# Designing a nanobody against a Haloferax BsuPI domain protein

A surface rich in threonine, serine and glutamate poses a chemical problem: its polar groups are already satisfied by water, and a binder must compensate for any water it displaces. The site considered here, on the intracellular proteinase inhibitor BsuPI domain-containing protein from Haloferax, spreads such groups across strands and loops, among a few arginines and nonpolar residues. The binder is a 118-residue nanobody. All structures and binding effects described here are model predictions, not experimental findings.

Target sequence: MFTNRPIVDYLRYASLTVPQSISPGEQFVATLTNESTDSLTTLGKPRYMIQRLVDKGTWRNTIGVRDEYEWSSSEQILAPGDELRWEMELSANDFWGPFQRCTIHTAGTYRFIYWGFSDNDTGIALAAPFEIVE

Starting nanobody: EVQLVESGGGLVQPGGSLRLSCTASGMIYIIARMGWYRQAPGNQRELAATIGRLGVKLYADSVKGRFTISRDKNTVYLQMNSLKPEDTAVYYCHLRIYDRRGIPEDYWGQGTQVTVSS

A model of the two together, with the target as the first chain:
Amino acid sequence: MFTNRPIVDYLRYASLTVPQSISPGEQFVATLTNESTDSLTTLGKPRYMIQRLVDKGTWRNTIGVRDEYEWSSSEQILAPGDELRWEMELSANDFWGPFQRCTIHTAGTYRFIYWGFSDNDTGIALAAPFEIVE
Amino acid sequence: EVQLVESGGGLVQPGGSLRLSCTASGMIYIIARMGWYRQAPGNQRELAATIGRLGVKLYADSVKGRFTISRDKNTVYLQMNSLKPEDTAVYYCHLRIYDRRGIPEDYWGQGTQVTVSS
């Protein structure tokens, strides 16, 4: 889990791109790009979270990991310029991959968080903010 | 409709220089990457140089040290020095963008002939 991880908005070697805003239920794509000249090792696509801002500086998870899920240690290596992409539709399903939806994603401030750079509980997590607007 | 306008090719002697430019216009939300791919007769299109969203430059090994990519807003430039006959190819401007929903789109220029010959 990423609970104790430093969450940063910027890395020199990777970018995380999300739309600035979406409508409730609108499909969107999140993309992680290896922006460096070296290979980037990741632990794959499922290591993400979506949080909602609920108070000044306070974020709440909006999705949960199903109890029976075991995180793979398999690496997915990105050559320079390679991408991981997530096709997202937050209202479409109650369950997908390792996740279950914990709340209905209504209008508000959110962030997509990728924490798959390291198994270490204190490893970096990269976040990108987005809005859901009516 | 995104459009790419290329310029700068031509015929040059070995050891010479050329500068390519490519300007992107239209409804562009986020530029993810701009650059140049090249294709010699009988070969597959291959990367020459790109510049990413964070400004990091990637070069093919075959052009490293001789080509320099740079970007100013929606325009990308390729400075090609110490040109060799092996650099003879059609050079295609490449643009990768994300639209407002984050969906990636790729655009290609019409191609610019570069010929290096005595």

Numbering is sequential along each chain and follows no antibody scheme. The starting design reaches the target through all three complementarity-determining regions (CDRs). Each mutant is built from, and compared with, the best design so far, called the current lead.

1. With L58→I and Y98→L applied, predicted binding is greatly reduced. In the lead, L58 of CDR2 rests against target T37 and P80, while Y98 of CDR3 lies on target T17 and T31 and hydrogen-bonds to T33 and E83. Leucine cannot supply those bonds, and isoleucine changes the shape at position 58. The mutant has no reliable docked structure, and either edit could be responsible.

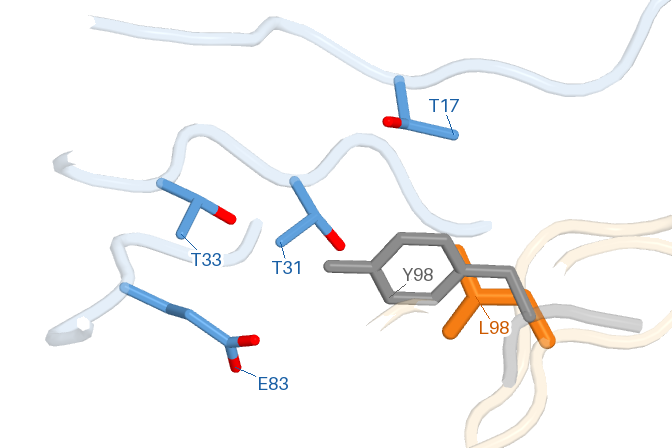
The Y98→L edit near target T17, T31, T33 and E83, with the old side chain gray, the new one orange and target residues blue. These views use one predicted model apiece and draw its polar contacts as dashes; only those that persist from model to model count as bonds in the text.

2. If the binder takes on V56→T and G102→A, its engagement is expected to be severely impaired. In CDR2, T56 keeps valine's packing on target E35, adds a hydrogen bond to that residue's backbone and reaches S36. In CDR3, G102 only grazes the target, whereas A102 presses on target T17, V18 and P19. These added contacts do not explain the loss, though the loop may need glycine's flexibility.

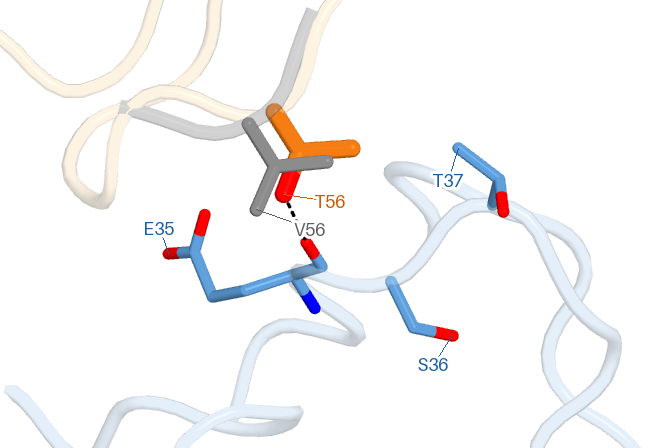
The V56→T edit beside target E35, S36 and T37.

3. In silico, I30→H with R53→H should lower affinity sharply. I30 of CDR1 brushes target T17, and R53 of CDR2 packs on and hydrogen-bonds to the same threonine. Rigid imidazole rings may fit poorly here, but the mutant cannot be placed with confidence and the two effects cannot be separated.

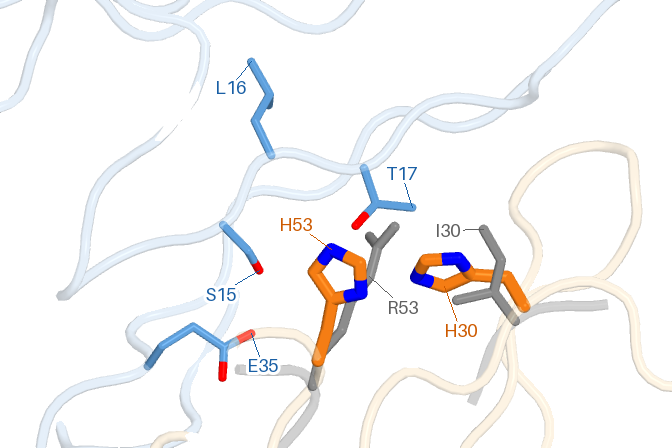
The R53→H and I30→H edits near target S15, L16, T17 and E35.

4. Swapping in R100→S and P104→S is predicted to leave a much weaker binder. Within CDR3, R100 forms a salt bridge with target E26, and P104 sits against target R85. No dependable pose emerges for the mutant. Serine offers neither arginine's charge nor proline's backbone restraint, and either loss could matter.

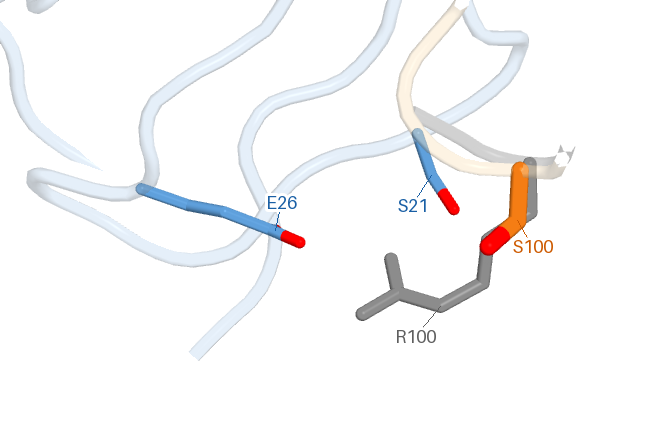
The R100→S edit near target S21 and E26.

5. With Y29→F and L58→G applied, modelled binding falls steeply. Y29 of CDR1 hydrogen-bonds to the backbone of target Q20, and phenylalanine lacks the hydroxyl. Glycine removes the entire side chain that covers target T37 and P80, plausibly a costly loss of packing. The mutant's placement is uncertain, and neither edit is tested alone.

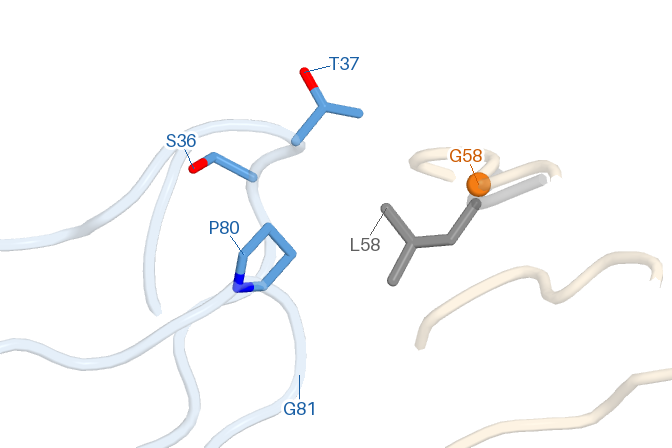
The L58→G edit beside target S36, T37, P80 and G81.

6. If the binder takes on R33→W and R96→G, its engagement is predicted to suffer badly. R33 of CDR1 makes only glancing contact with target T33 and G81. R96 of CDR3 pairs with target E83, although it also lies near the like charge of target R85. The mutant finds no convincing pose, perhaps because it loses positive charge near E83 or cannot accommodate tryptophan.

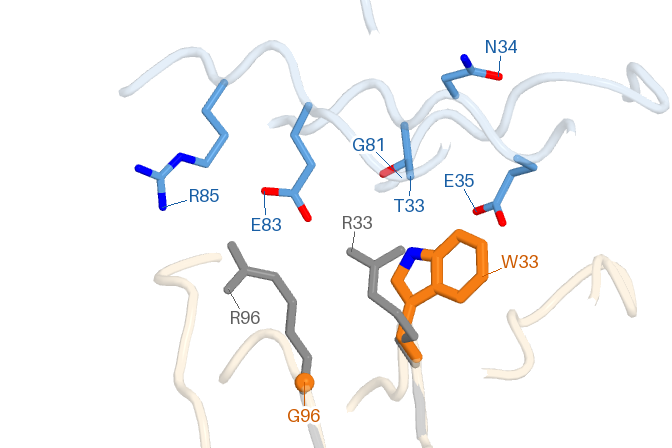
The R33→W and R96→G edits, laid onto the earlier design's pose, near target T33, G81, E83 and R85.

7. In silico, R100→Y with R101→L should lower affinity markedly. Both CDR3 arginines meet target E26, R100 through a salt bridge and R101 through packing. R101 also makes a main-chain hydrogen bond with target V29. Leucine could in principle keep that bond, so lost charge or altered loop shape seems a likelier cause, though no trustworthy pose is available to check.

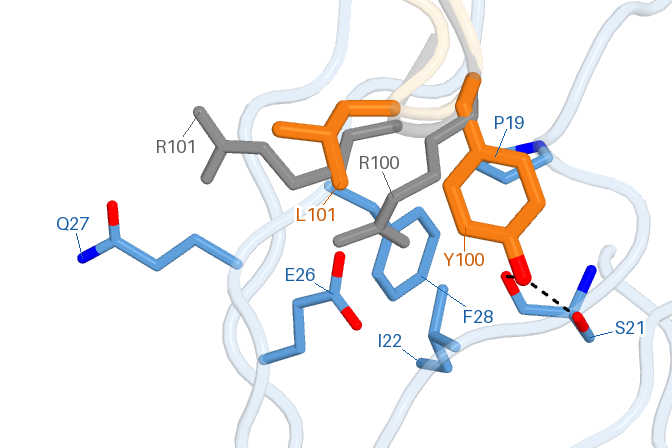
The R100→Y and R101→L edits near target P19, S21, E26, Q27 and F28.

8. Swapping in L54→F and V56→F is expected to give a far weaker binder. In CDR2, L54 packs on target S15 and E35, and V56 also leans on E35. The mutant does not settle into a clear binding mode. Two bulky rings may crowd this polar patch while offering it no conventional hydrogen bonds.

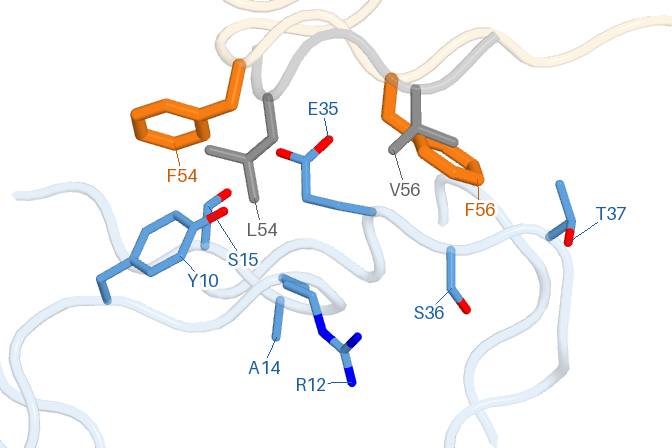
The L54→F and V56→F edits near target Y10, S15, E35 and S36.

9. With R53→Y and G102→T applied, computed binding is heavily reduced. A ring replaces the flexible arginine that bonds to target T17, and a branched residue replaces the glycine skimming target P19, V29 and T31. The resulting pose is unreliable. As in mutants 2 and 3, either a side chain at 102 or a ring at 53 may be hard to fit.

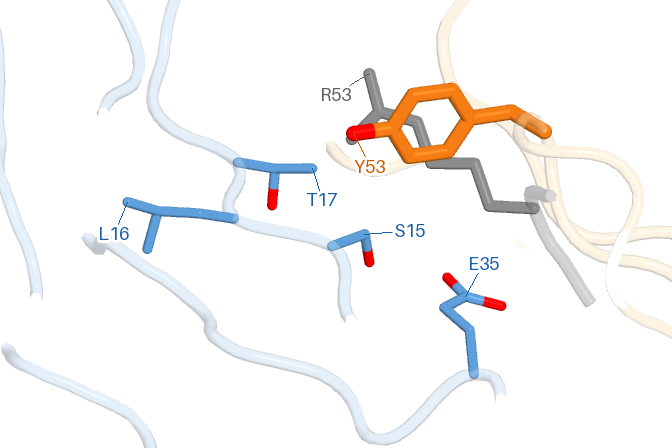
The R53→Y edit near target S15, L16, T17 and E35.

10. If the binder takes on Y29→L and R100→L, its engagement is expected to be strongly impaired. Leucine can reproduce neither the Y29 hydrogen bond to target Q20 nor the R100 salt bridge to target E26. The mutant has no well-defined pose, so the cost cannot be divided between the edits.

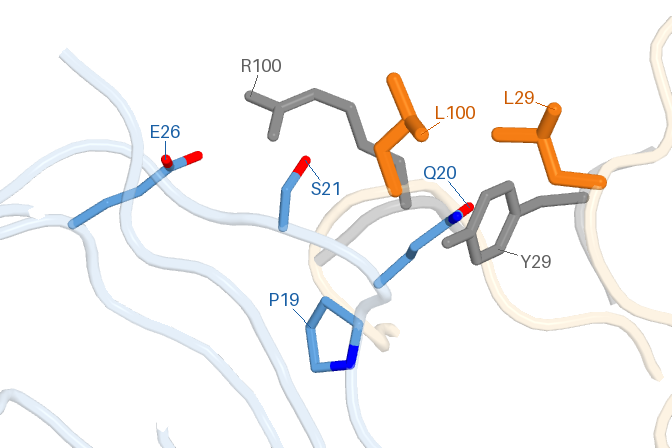
The Y29→L and R100→L edits near target P19, Q20, S21 and E26.

11. In silico, L54→R with I103→Y should raise affinity. R54 retains leucine's packing on target S15 and E35, extends to Y10, and hydrogen-bonds to the backbone of L11 and A14. Arginine suits such a spot because its long stem can pack while its tip donates to carbonyl oxygens. In CDR3, I103 scarcely reaches target V29, but Y103 lies against both F28 and V29, covering a nonpolar patch. Either edit or both may account for the gain, and the mutant becomes the current lead.

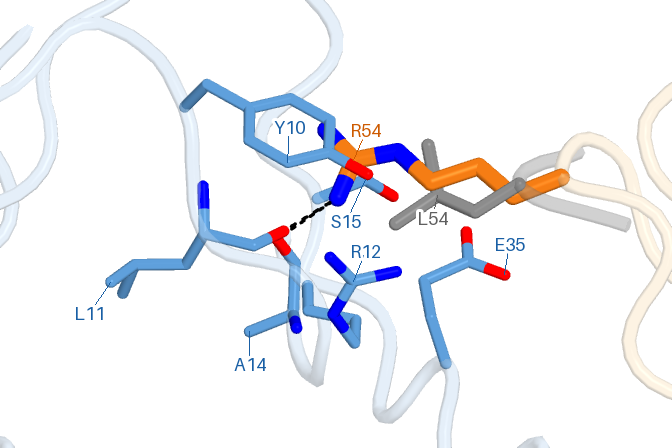
The L54→R edit among target Y10, L11, R12, A14, S15 and E35.

12. Swapping in G52→L is predicted to make a much stronger binder. G52 of CDR2 has no stable contact with the target, whereas L52 packs on target E35 and G81. Leucine probably fills a gap, since a glutamate's methylene groups and a glycine's exposed backbone both offer surfaces for packing. Binder Y29 loses its hydrogen bond to target Q20, so that bond appears dispensable here. This mutant takes over as the current lead, carrying L52, R54 and Y103.

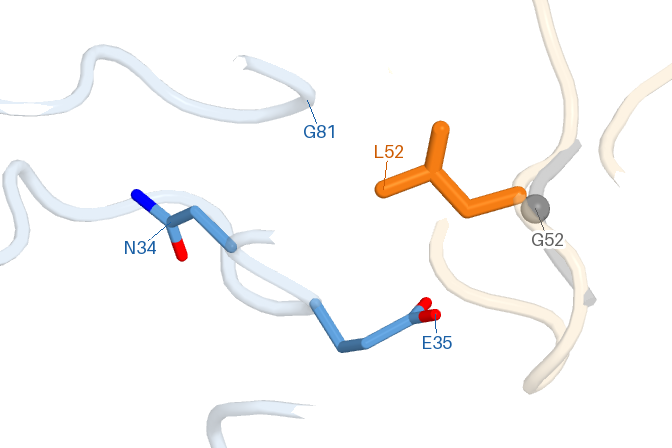
The G52→L edit beside target N34, E35 and G81.

13. With L58→T applied, predicted binding drops sharply. Leucine covers target T37 and P80, but the shorter, more polar threonine only grazes P80. This single edit isolates the position and suggests that leucine's reach and nonpolar shape matter, which also fits the isoleucine and glycine of mutants 1 and 5. The lead keeps L58.

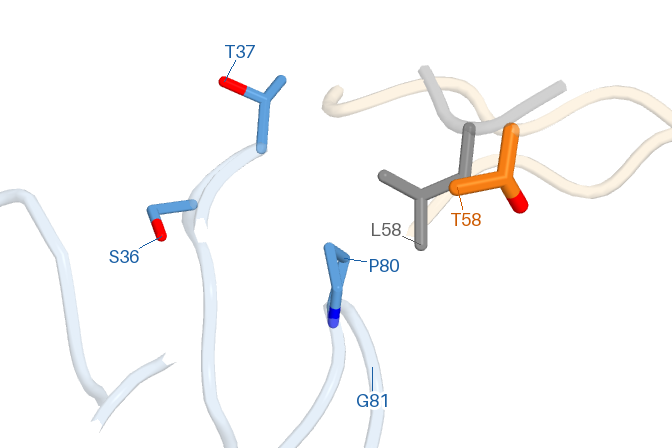
The L58→T edit beside target S36, T37, P80 and G81.

14. If the binder takes on L52→V and L58→E, its engagement is expected to be greatly weakened. V52 still meets target G81 but falls short of E35, and charged E58 leaves target T37 and only brushes P80. Elsewhere, binder R54 loses its bond to target A14, while Y98 gains packing on target E83. Poorer CDR2 packing is the likely cause, though each edit's share is unknown. The lead is unchanged.

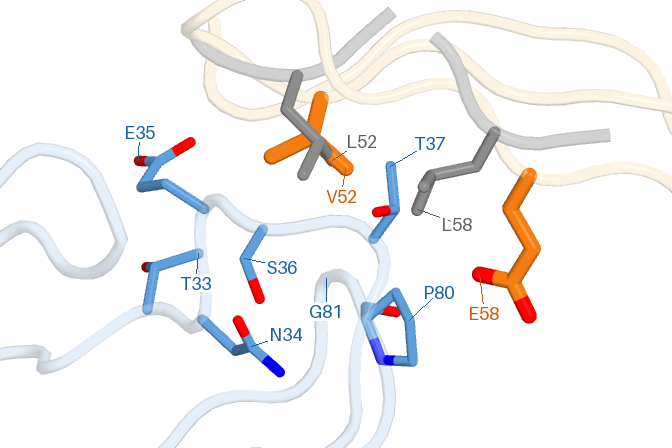
The L52→V and L58→E edits near target E35, T37, P80 and G81.

15. In silico, R53→L should leave affinity about the same. L53 gives up arginine's hydrogen bond to target T17 and makes only light contact with T17 and E35, while the backbone of binder R54 gains a hydrogen bond to E35. The T17 bond may be worth little, or the new bond may offset it. The current lead retains R53.

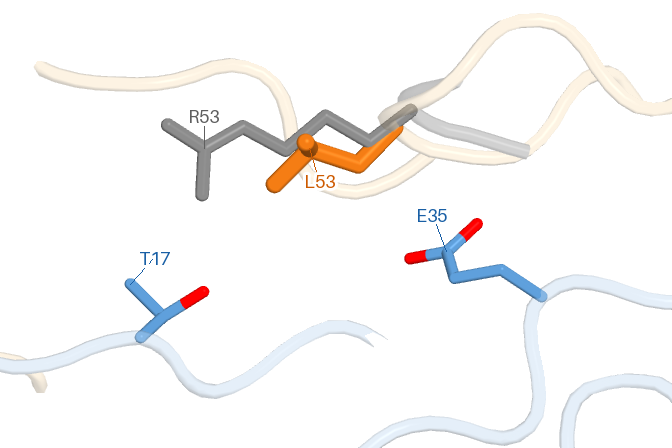
The R53→L edit near target T17 and E35.

The best design overall is mutant 12, which carries G52→L, L54→R and I103→Y. It is predicted to bind far better than the starting nanobody, and its interface is modelled with confidence.

Final nanobody: EVQLVESGGGLVQPGGSLRLSCTASGMIYIIARMGWYRQAPGNQRELAATILRRGVKLYADSVKGRFTISRDKNTVYLQMNSLKPEDTAVYYCHLRIYDRRGYPEDYWGQGTQVTVSS

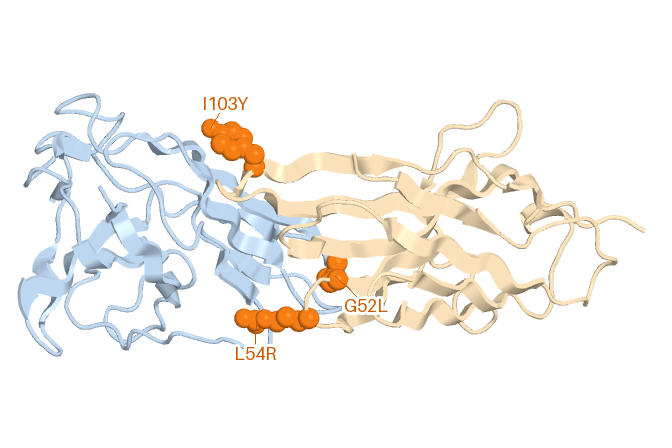
The final complex, with the target pale blue, the binder pale orange and side chains that differ from the start shown as orange spheres.

Against this target, the predictions most clearly favor close nonpolar packing from CDR2: leucine at binder position 52 against target E35 and G81, and leucine at 58 over T37 and P80. They also favor, as a pair, a long hydrogen-bond donor at 54 that reaches the backbone of target L11 and A14, and an aromatic ring at 103 against F28 and V29. Position 53 accepts either arginine or leucine.

Other modelled contacts are worth preserving, although none is tested alone. Binder R33 and R96 form salt bridges with target E83, and Y98 hydrogen-bonds to it while lying on T17 and T31. Binder V56 packs on target E35 and S36, R101 rests on E26 and pairs with the V29 backbone, and P104 meets R85.

The predictions argue most directly against a short polar residue at 58. On the weaker evidence of paired edits, they also discourage shortening L52, putting charge at 58, adding rings at 53, 54 or 56, replacing G102, and removing the CDR3 arginines.